Q: The target is a putative integrase N-terminal domain-containing protein from a Gammaproteobacteria bacterium.

Target sequence: MRQLHFDLLRLLEDDRRGSHATRRARRFALAQAAETLHGLGYRGLRARGFKGRHVDALVAEWRRQGLSDGTVKNRLAHLRWLARRIGKPGIVRKDNASYGVGSPCGT

Starting nanobody, numbered sequentially along the chain: EVQLVESGGGVVQPGGSLRLSCAASGSIAGALLLAWYRQAPGKQRELVALIMLSGVRSSADSVKGRFTISRVNAKDTVYLQMNSLRPEDTALYYCYMLGERGGIPYEYWGQGTLVTVSS

Predicted structure:
């Protein structure tokens, strides 16, 4: 059975662009995203079936887990790479603030 | 620094079985992902099977039903059970470990063990 984890890692192996450090970080971010979606019950999801609602679910869960805005922003950047790779650049909104992620208010 | 050392490769007839082992020099218990990749002569490296920290397993369609990945955290070892081997499974098989420590991703590759399936 092919699963989202496998799909995402295969897409990464097909694209050799970028530094080793960048590619390593992307592998981790996408594997972690797939693991999170699996834990939320998205058991049959394939990479090309990725939609805006899955991005929303990921961000919501990461924020519930208490991940920093910086970490969530970084993961969103890797999801934008994925969105372009599968031909669906619009599934991740360009404005991080629309996900509730942004610069903290000054205090 | 973790080292991954594969073993169990060799020459086997079609229909045969082999079990690959990957011994880690450090703990695998916290790794997000453990995997086996392979590279046949003249081809790009391909993902064969993976196992996640959660226990989720997945494998390539070409090996589904024939290959099984497993991990034994107490032994810091990853296995690949290969059954019903075919000539197209001939390749150098690599162990792979992916994780994060202190917010910084790490990955380790083994040097590979050769599997040859020939009549």
């Amino acid at each position: 059975m092919r699963q989202l984890h496998f799909d995402l890692l295969r897409l990464l192996e097909d694209d050799r662009r970028g530094s080793h450090a960048t590619r390593r970080a992307r592998r981790f971010a996408l594997a972690q995203a797939a693991e999170t979606l699996h834990g939320l019950g998205y058991r049959g999801l394939r990479a090309r079936g990725f939609k805006g609602r899955h991005v929303d679910a990921l961000v919501a869960e990461w924020r519930r887990q208490g991940l920093s805005d910086g970490t969530v922003k970084n993961r969103l950047a890797h999801l934008r790479w994925l969105a372009r790779r599968i031909g669906k650049p619009g599934i991740v909104r360009k404005d991080n603030a629309s996900y509730g992620v942004g610069s903290p208010c000054g205090t | 620094e973790v080292q991954l050392v594969e073993s169990g490769g060799g020459v086997v007839q079609p229909g045969g079985s082999l079990r690959l082992s990957c011994a880690a020099s450090g703990s695998i218990a916290g790794a997000l992902l453990l995997a086996w990749y392979r590279q046949a002569p003249g081809k790009q490296r391909e993902l064969v099977a993976l196992i996640m920290l959660s226990g989720v397993r997945s494998s390539a369609d070409s090996v589904k039903g024939r290959f099984t990945i497993s991990r034994v955290n107490a032994k810091d070892t990853v296995y690949l059970q290969m059954n019903s081997l075919r000539p197209e499974d001939t390749a150098l098989y690599y162990c792979y470990m992916l994780g994060e420590r202190g917010g910084i991703p790490y990955e380790y590759w083994g040097q590979g063990t050769l599997v040859t399936v020939s009549s």

A: Every structure and every change in binding here is computed, not measured.

Q: Categorise the nanobody's V56->G/L98->Y/P105->G by predicted effect: affinity-enhancing, affinity-reducing or affinity-neutral.

A: Strongly affinity-reducing, in the prediction. Beforehand, V56 in CDR2 rests against the target's H5 and H38. In CDR3, L98 meets target R27 and F28, while P105 touches A25 and F28 and hydrogen-bonds to R24 through its backbone. The variant has no reliable bound structure. The glycines may cost packing and rigidity, and tyrosine may be too large, but their effects cannot be separated.

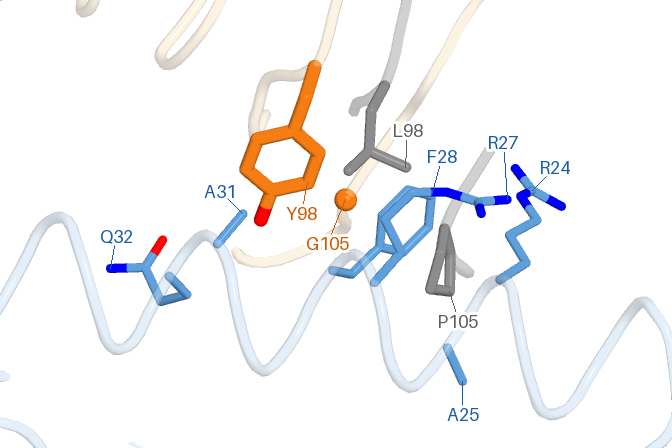
L98->Y and P105->G near target R24, A25, R27 and F28, with old side chains gray, new ones orange and target residues blue. The close-ups each come from a single predicted structure, whose polar contacts are dashed; a bond that most other predictions lack is treated as absent in the text.

Q: Does E100->Q make this a weaker binder in the prediction?

A: No, a stronger one, and it becomes the running best. This CDR3 residue lies against the target's F28 both before and after, so a neutral amide may suit the aromatic ring better than a negative charge. Elsewhere, binder S58 gains a hydrogen bond to the backbone of target Q3, and binder V56 loses contact with H5.

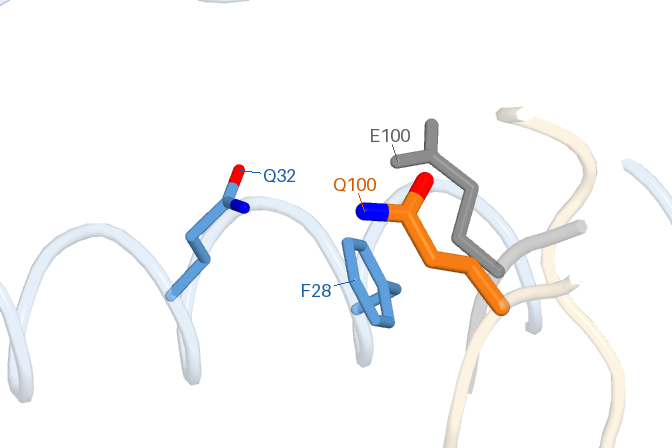
E100->Q beside target F28 and Q32.

Q: With L98->W, would you expect a stronger or weaker binder?

A: Much weaker, by prediction. Leucine fits against the target's R27 and F28, whereas with tryptophan the nanobody cannot be placed convincingly. The double ring is probably too bulky, which would also fit the earlier variant containing tyrosine here.

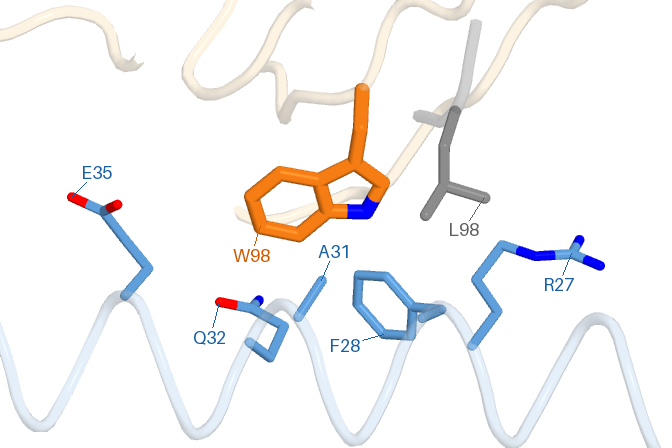
L98->W among target R27, F28, A31, Q32 and E35.

Q: Rate L32->F/M52->K/Y96->F as positive, negative or null for predicted affinity.

A: Strongly negative, most likely. L32 in CDR1 covers the target's F28, A31 and Q32, M52 in CDR2 reaches H5, A31 and E35, and Y96 in CDR3 only grazes R27. No dependable complex emerges afterwards. Added bulk at 32 or a partly buried charge at 52 could be responsible, but this step isolates neither.

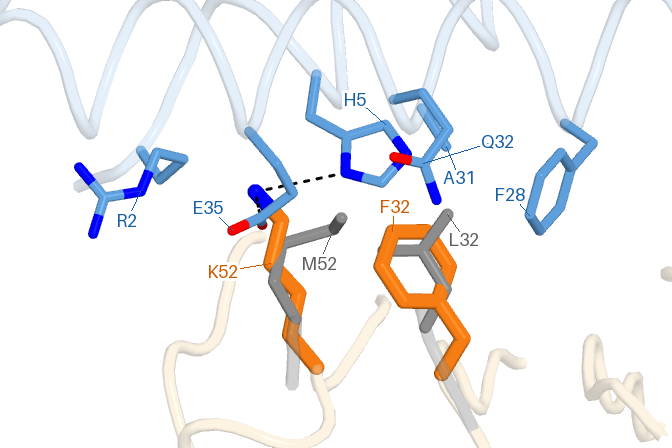
L32->F and M52->K near target H5, F28, A31, Q32 and E35.

Q: How would you categorise A29->S?

A: Affinity-neutral, as modelled. Neither alanine nor serine at this CDR1 position keeps a lasting contact with the target, so the added hydroxyl has no partner there. The running best stands.

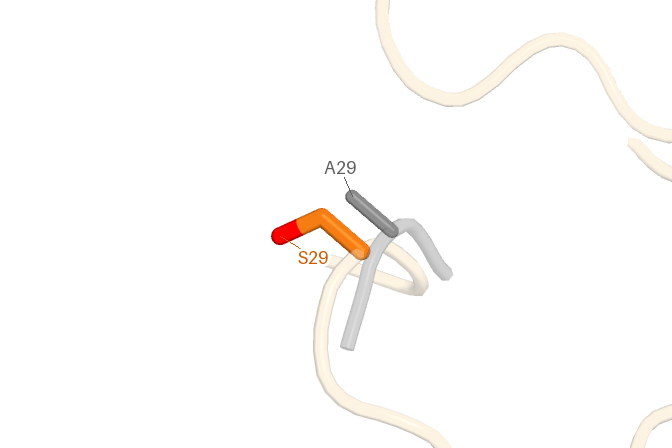
A29->S, with no target residue close enough to draw.

Q: Does S59->A weaken the modelled binding?

A: No, it is about unchanged. This CDR2 residue only brushes the target's R2 and F6 in either form, which suggests that its hydroxyl contributes little. Serine stays.

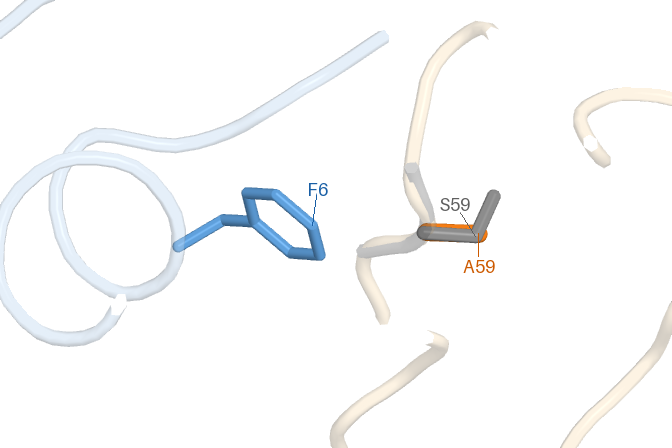
S59->A near target F6.

Q: If S58->T/Y96->L/E107->V were made, would you predict a stronger or weaker binder?

A: Far weaker, with no trustworthy bound arrangement. S58 in CDR2 had touched the target's Q3 and F6 and bonded to the Q3 backbone, and Y96 had skimmed R27. E107 in CDR3 had lain along target R24 and formed a salt bridge with R27. Valine cannot make that bridge, a plausible cause, though the other mutations may contribute.

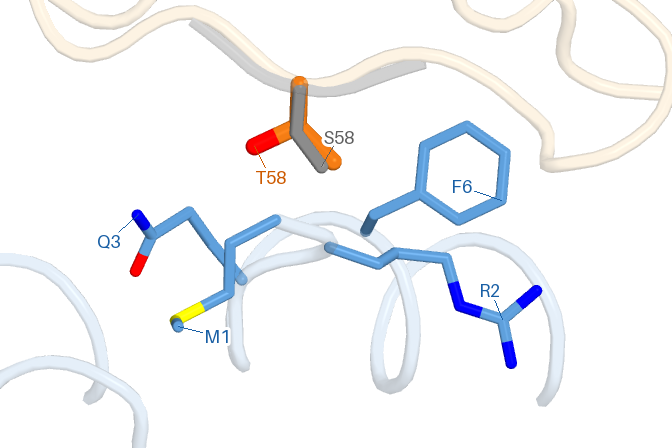
S58->T, laid onto the earlier design's pose, near target M1, R2, Q3 and F6.

Q: Rate L32->F/L33->F/L53->M for predicted affinity.

A: Strongly negative, most likely. In CDR1, F32 keeps leucine's contacts with the target and adds E35, and F33 still meets target L9. In CDR2, M53 loses leucine's faint touch on E35.

Elsewhere, binder R45 loses its salt bridge to E13, though it also moves away from the like-charged R16, and binder S54 loses its backbone hydrogen bond to E35. There are gains too: binder Y37 bonds to E13, V56 meets H5 and Y96 meets R27. The larger rings may shift how the nanobody sits, but these mixed changes do not clearly explain so large a drop.

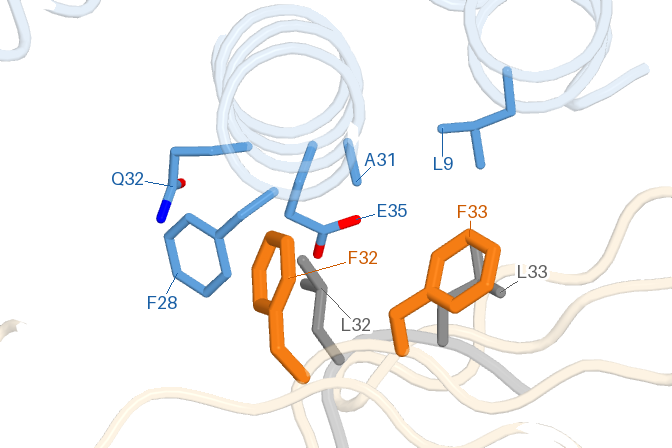
L32->F and L33->F near target L9, F28, A31, Q32 and E35.

Q: Which category does L32->D fall into?

A: Affinity-neutral, according to the prediction, so leucine is kept. Aspartate still touches the target's F28 but gives up A31 and Q32. Binder L33 and L50 lose contact with target L9 and F6 respectively, while Y37 bonds to E13, Y96 settles against R27 and R45 moves away from R16. These changes may offset one another, and position 32 apparently need not be hydrophobic.

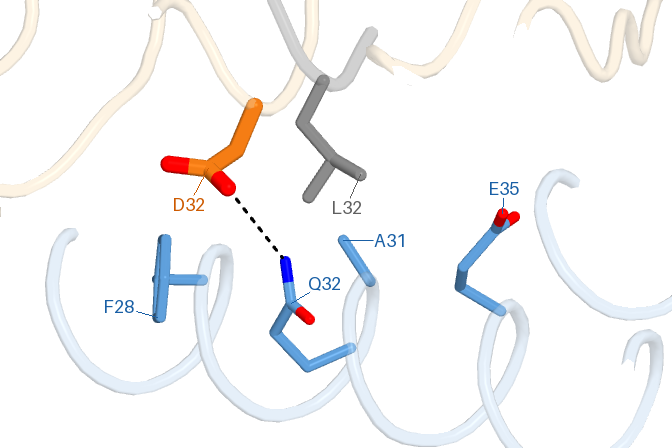
L32->D facing target F28, A31, Q32 and E35.

Q: Is L32->R predicted to make a weaker binder?

A: Yes, much weaker. Leucine's fit against the target's F28, A31 and Q32 gives way to a complex that cannot be modelled with confidence. Since aspartate is tolerated, arginine's length or positive charge is the likelier problem. A size limit would also fit both variants containing phenylalanine here.

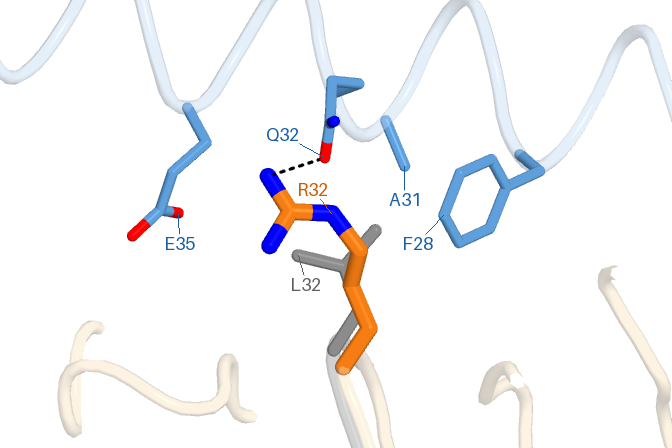
L32->R facing target F28, A31, Q32 and E35.

Q: Would you expect S58->D to give a stronger or weaker binder?

A: Stronger, as computed, and it is the new running best. Aspartate keeps serine's contacts with the target's Q3 and F6, including the hydrogen bond to the Q3 backbone, and adds a salt bridge with R2. Binder S59 gains a backbone hydrogen bond to R2, and V56 regains H5. The new charge pair seems to outweigh having R2 close to the binder's positive K64.

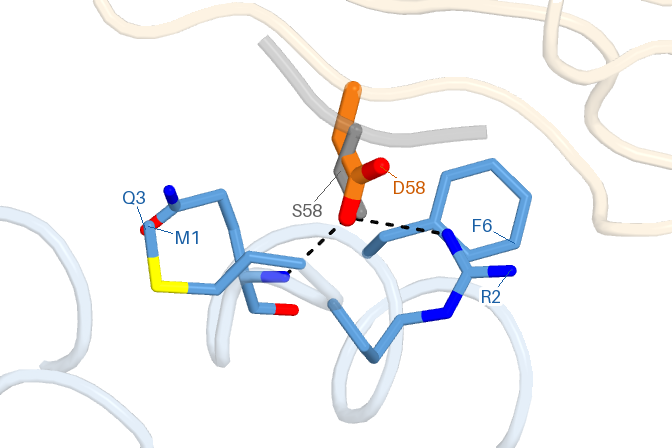
S58->D beside target M1, R2, Q3 and F6.

Q: Is L53->S positive, negative or null for predicted affinity?

A: Null, most likely, and it is not carried forward. Serine hydrogen-bonds to the target's E35, which leucine hardly reaches, but binder L33 loses contact with target L9. An exposed hydrogen bond may gain little because water can serve the same role.

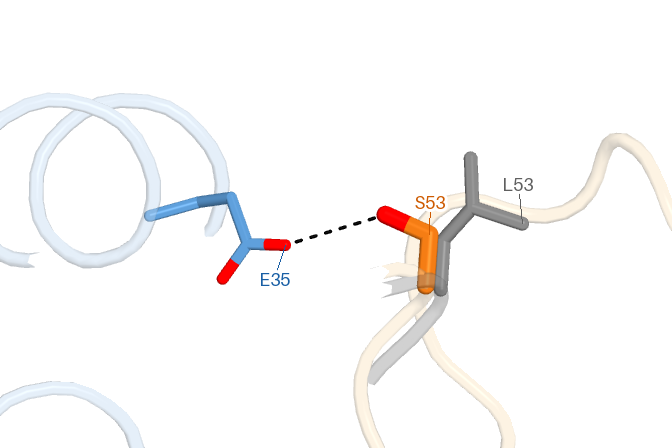
L53->S beside target E35.

Q: Categorise A29->S again, now with D58 in place.

A: Affinity-neutral once more in the prediction. Position 29 still has no stable partner on the target. Binder L33 slips off target L9, with no evident effect on the outcome.

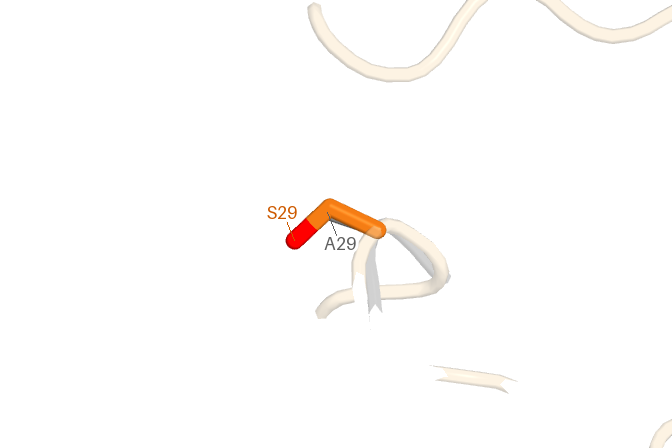
A29->S, with no target residue near enough to be shown.

Q: Does L98->K weaken predicted binding?

A: Yes, greatly, and no credible bound structure remains. Lysine would put a positive charge where leucine meets the target's R27 and F28, so repulsion and poorer packing are both plausible. Together with the aromatic variants, this suggests that the site favors a compact, nonpolar side chain.

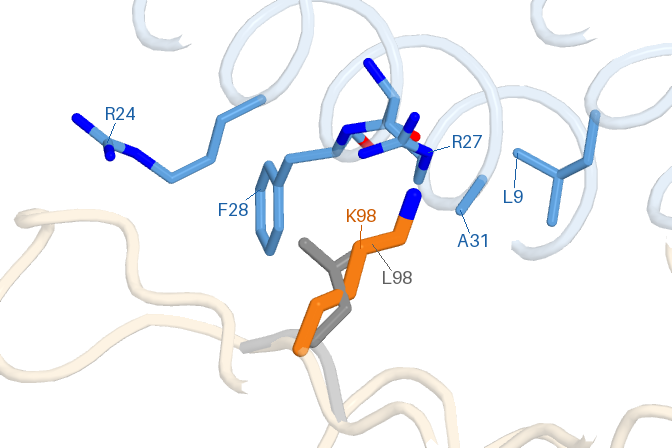
L98->K, laid onto the earlier design's pose, near target L9, R24, R27, F28 and A31.

Q: If E107->I were made, would the modelled binder be stronger or weaker?

A: Much weaker, with its position on the target left uncertain. Glutamate lies against the target's R24 and pairs with R27, and isoleucine offers those arginines no opposite charge. This lone mutation supports the idea that losing the acid also hurt the earlier variant containing valine here.

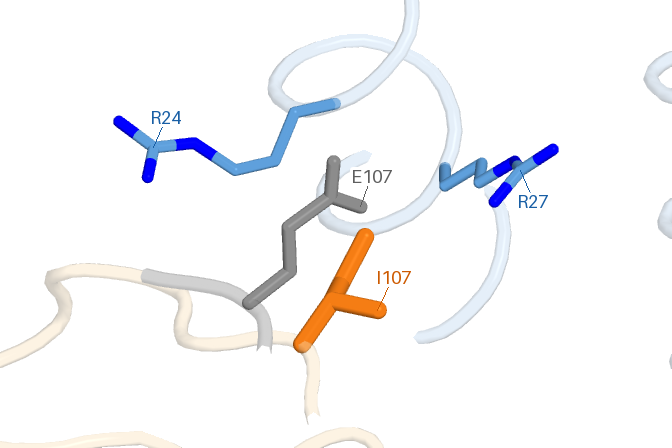
E107->I near target R24 and R27.

Q: Rate L50->F for predicted affinity.

A: Null, most likely, so leucine remains. This CDR2 leucine sits against the target's H5 and F6, and phenylalanine extends to Q3 and L9 as well. However, binder S54 loses its backbone hydrogen bond to E35, and V56 loses H5. The ring seems to fit at its neighbours' expense.

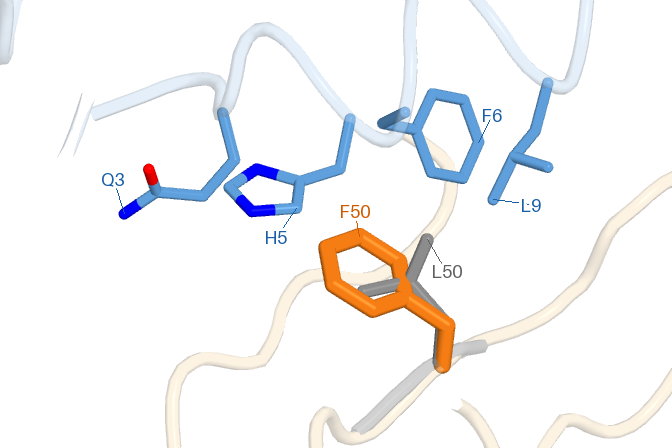
L50->F among target Q3, H5, F6 and L9.

Q: How would you categorise L33->M/L53->S/R57->I?

A: Affinity-enhancing, by prediction, and all three mutations enter the running best. M33 keeps the contact with the target's L9, S53 hydrogen-bonds to E35, and I57 in CDR2 only skims Q3, as arginine did. Binder Y37 gains a hydrogen bond to E13, while Y96 loses one to R27.

L53->S alone was neutral, so the gain presumably needs at least one of the others. Flexible methionine may fit L9 better, or removing a positive charge may help near this arginine-rich target. The contacts do not settle it.

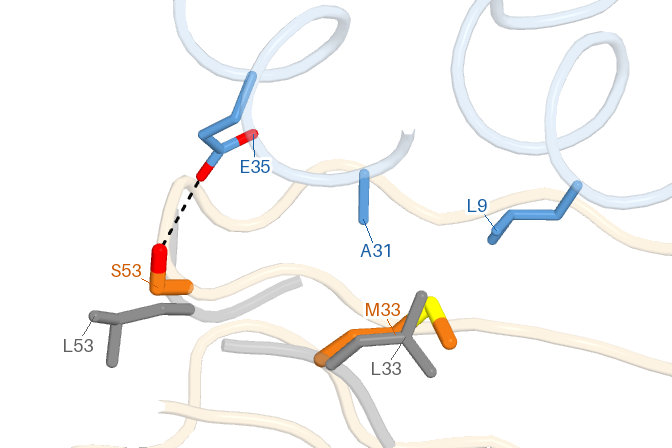
L33->M and L53->S near target L9, A31 and E35.

Q: Does D58->N make a weaker binder in the prediction?

A: Yes, weaker. Asparagine still touches the target's R2, Q3 and F6, and bonds to the backbone of M1 as well as Q3. But the salt bridge with R2 disappears, along with binder S59's backbone bond to it, and separating binder K64 from R2 does not appear to compensate. Since the two side chains are so alike in shape, aspartate's charge is probably what matters.

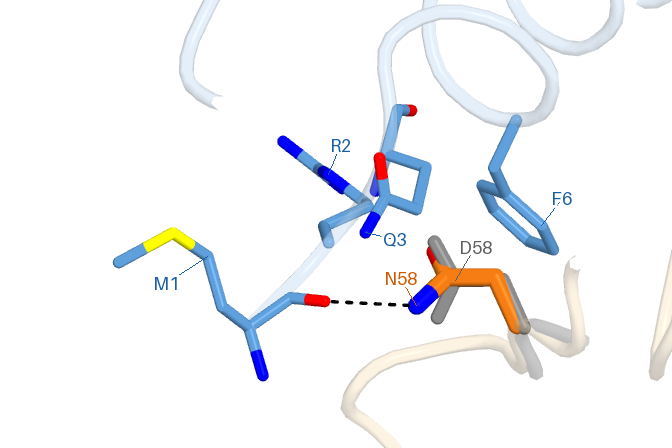
D58->N beside target M1, R2, Q3 and F6.

Q: With P105->D, would you predict a stronger or weaker binder?

A: Neither; it is comparable to before, and proline stays. Both residues touch the target's F28, and aspartate forms no salt bridge with nearby R24. Proline's ring seems dispensable, but an unpaired acid adds nothing evident.

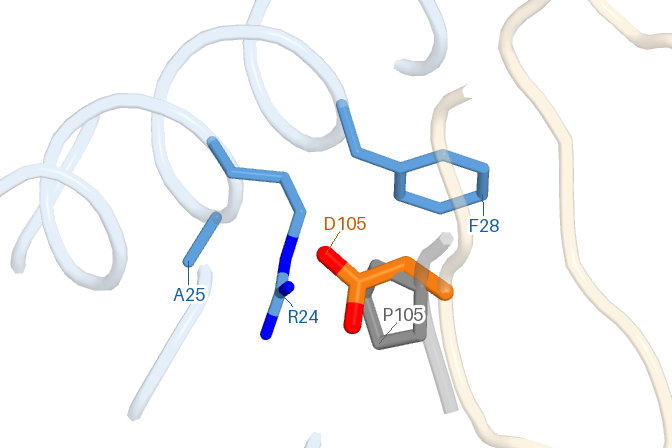
P105->D near target R24, A25 and F28.

Q: Which design is best overall?

A: The one carrying L33->M/L53->S/R57->I/S58->D/E100->Q. It is predicted to bind far better than the starting nanobody, with a confidently modelled interface.

Final sequence: EVQLVESGGGVVQPGGSLRLSCAASGSIAGALMLAWYRQAPGKQRELVALIMSSGVIDSADSVKGRFTISRVNAKDTVYLQMNSLRPEDTALYYCYMLGQRGGIPYEYWGQGTLVTVSS

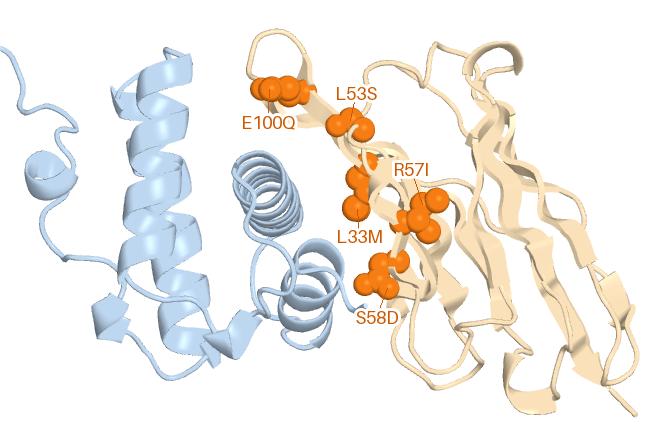
The whole final complex, with the target pale blue, the binder pale orange and the side chains that differ from the start as orange spheres.

Q: What does this target want from a binder?

A: The predictions favor acids placed to pair with its arginines: binder D58 and D61 with R2, and E107 with R27. Around target F28, they favor leucine at binder position 98, a modest-sized residue at 32 and glutamine over glutamate at 100.

The target's H5, F6 and L9 are covered by the binder's nonpolar M33, L47, L50, M52 and V56. Hydroxyls supply hydrogen bonds, from binder S53 and S54 to target E35 and from Y37 to E13, although S53 brings no predicted gain alone.

The predictions argue against bulky or positive side chains at 32 and 98, and against removing the negative charge at 58 or 107. Binder positions 29, 50, 59 and 105 tolerate the single mutations tried there, without a predicted benefit.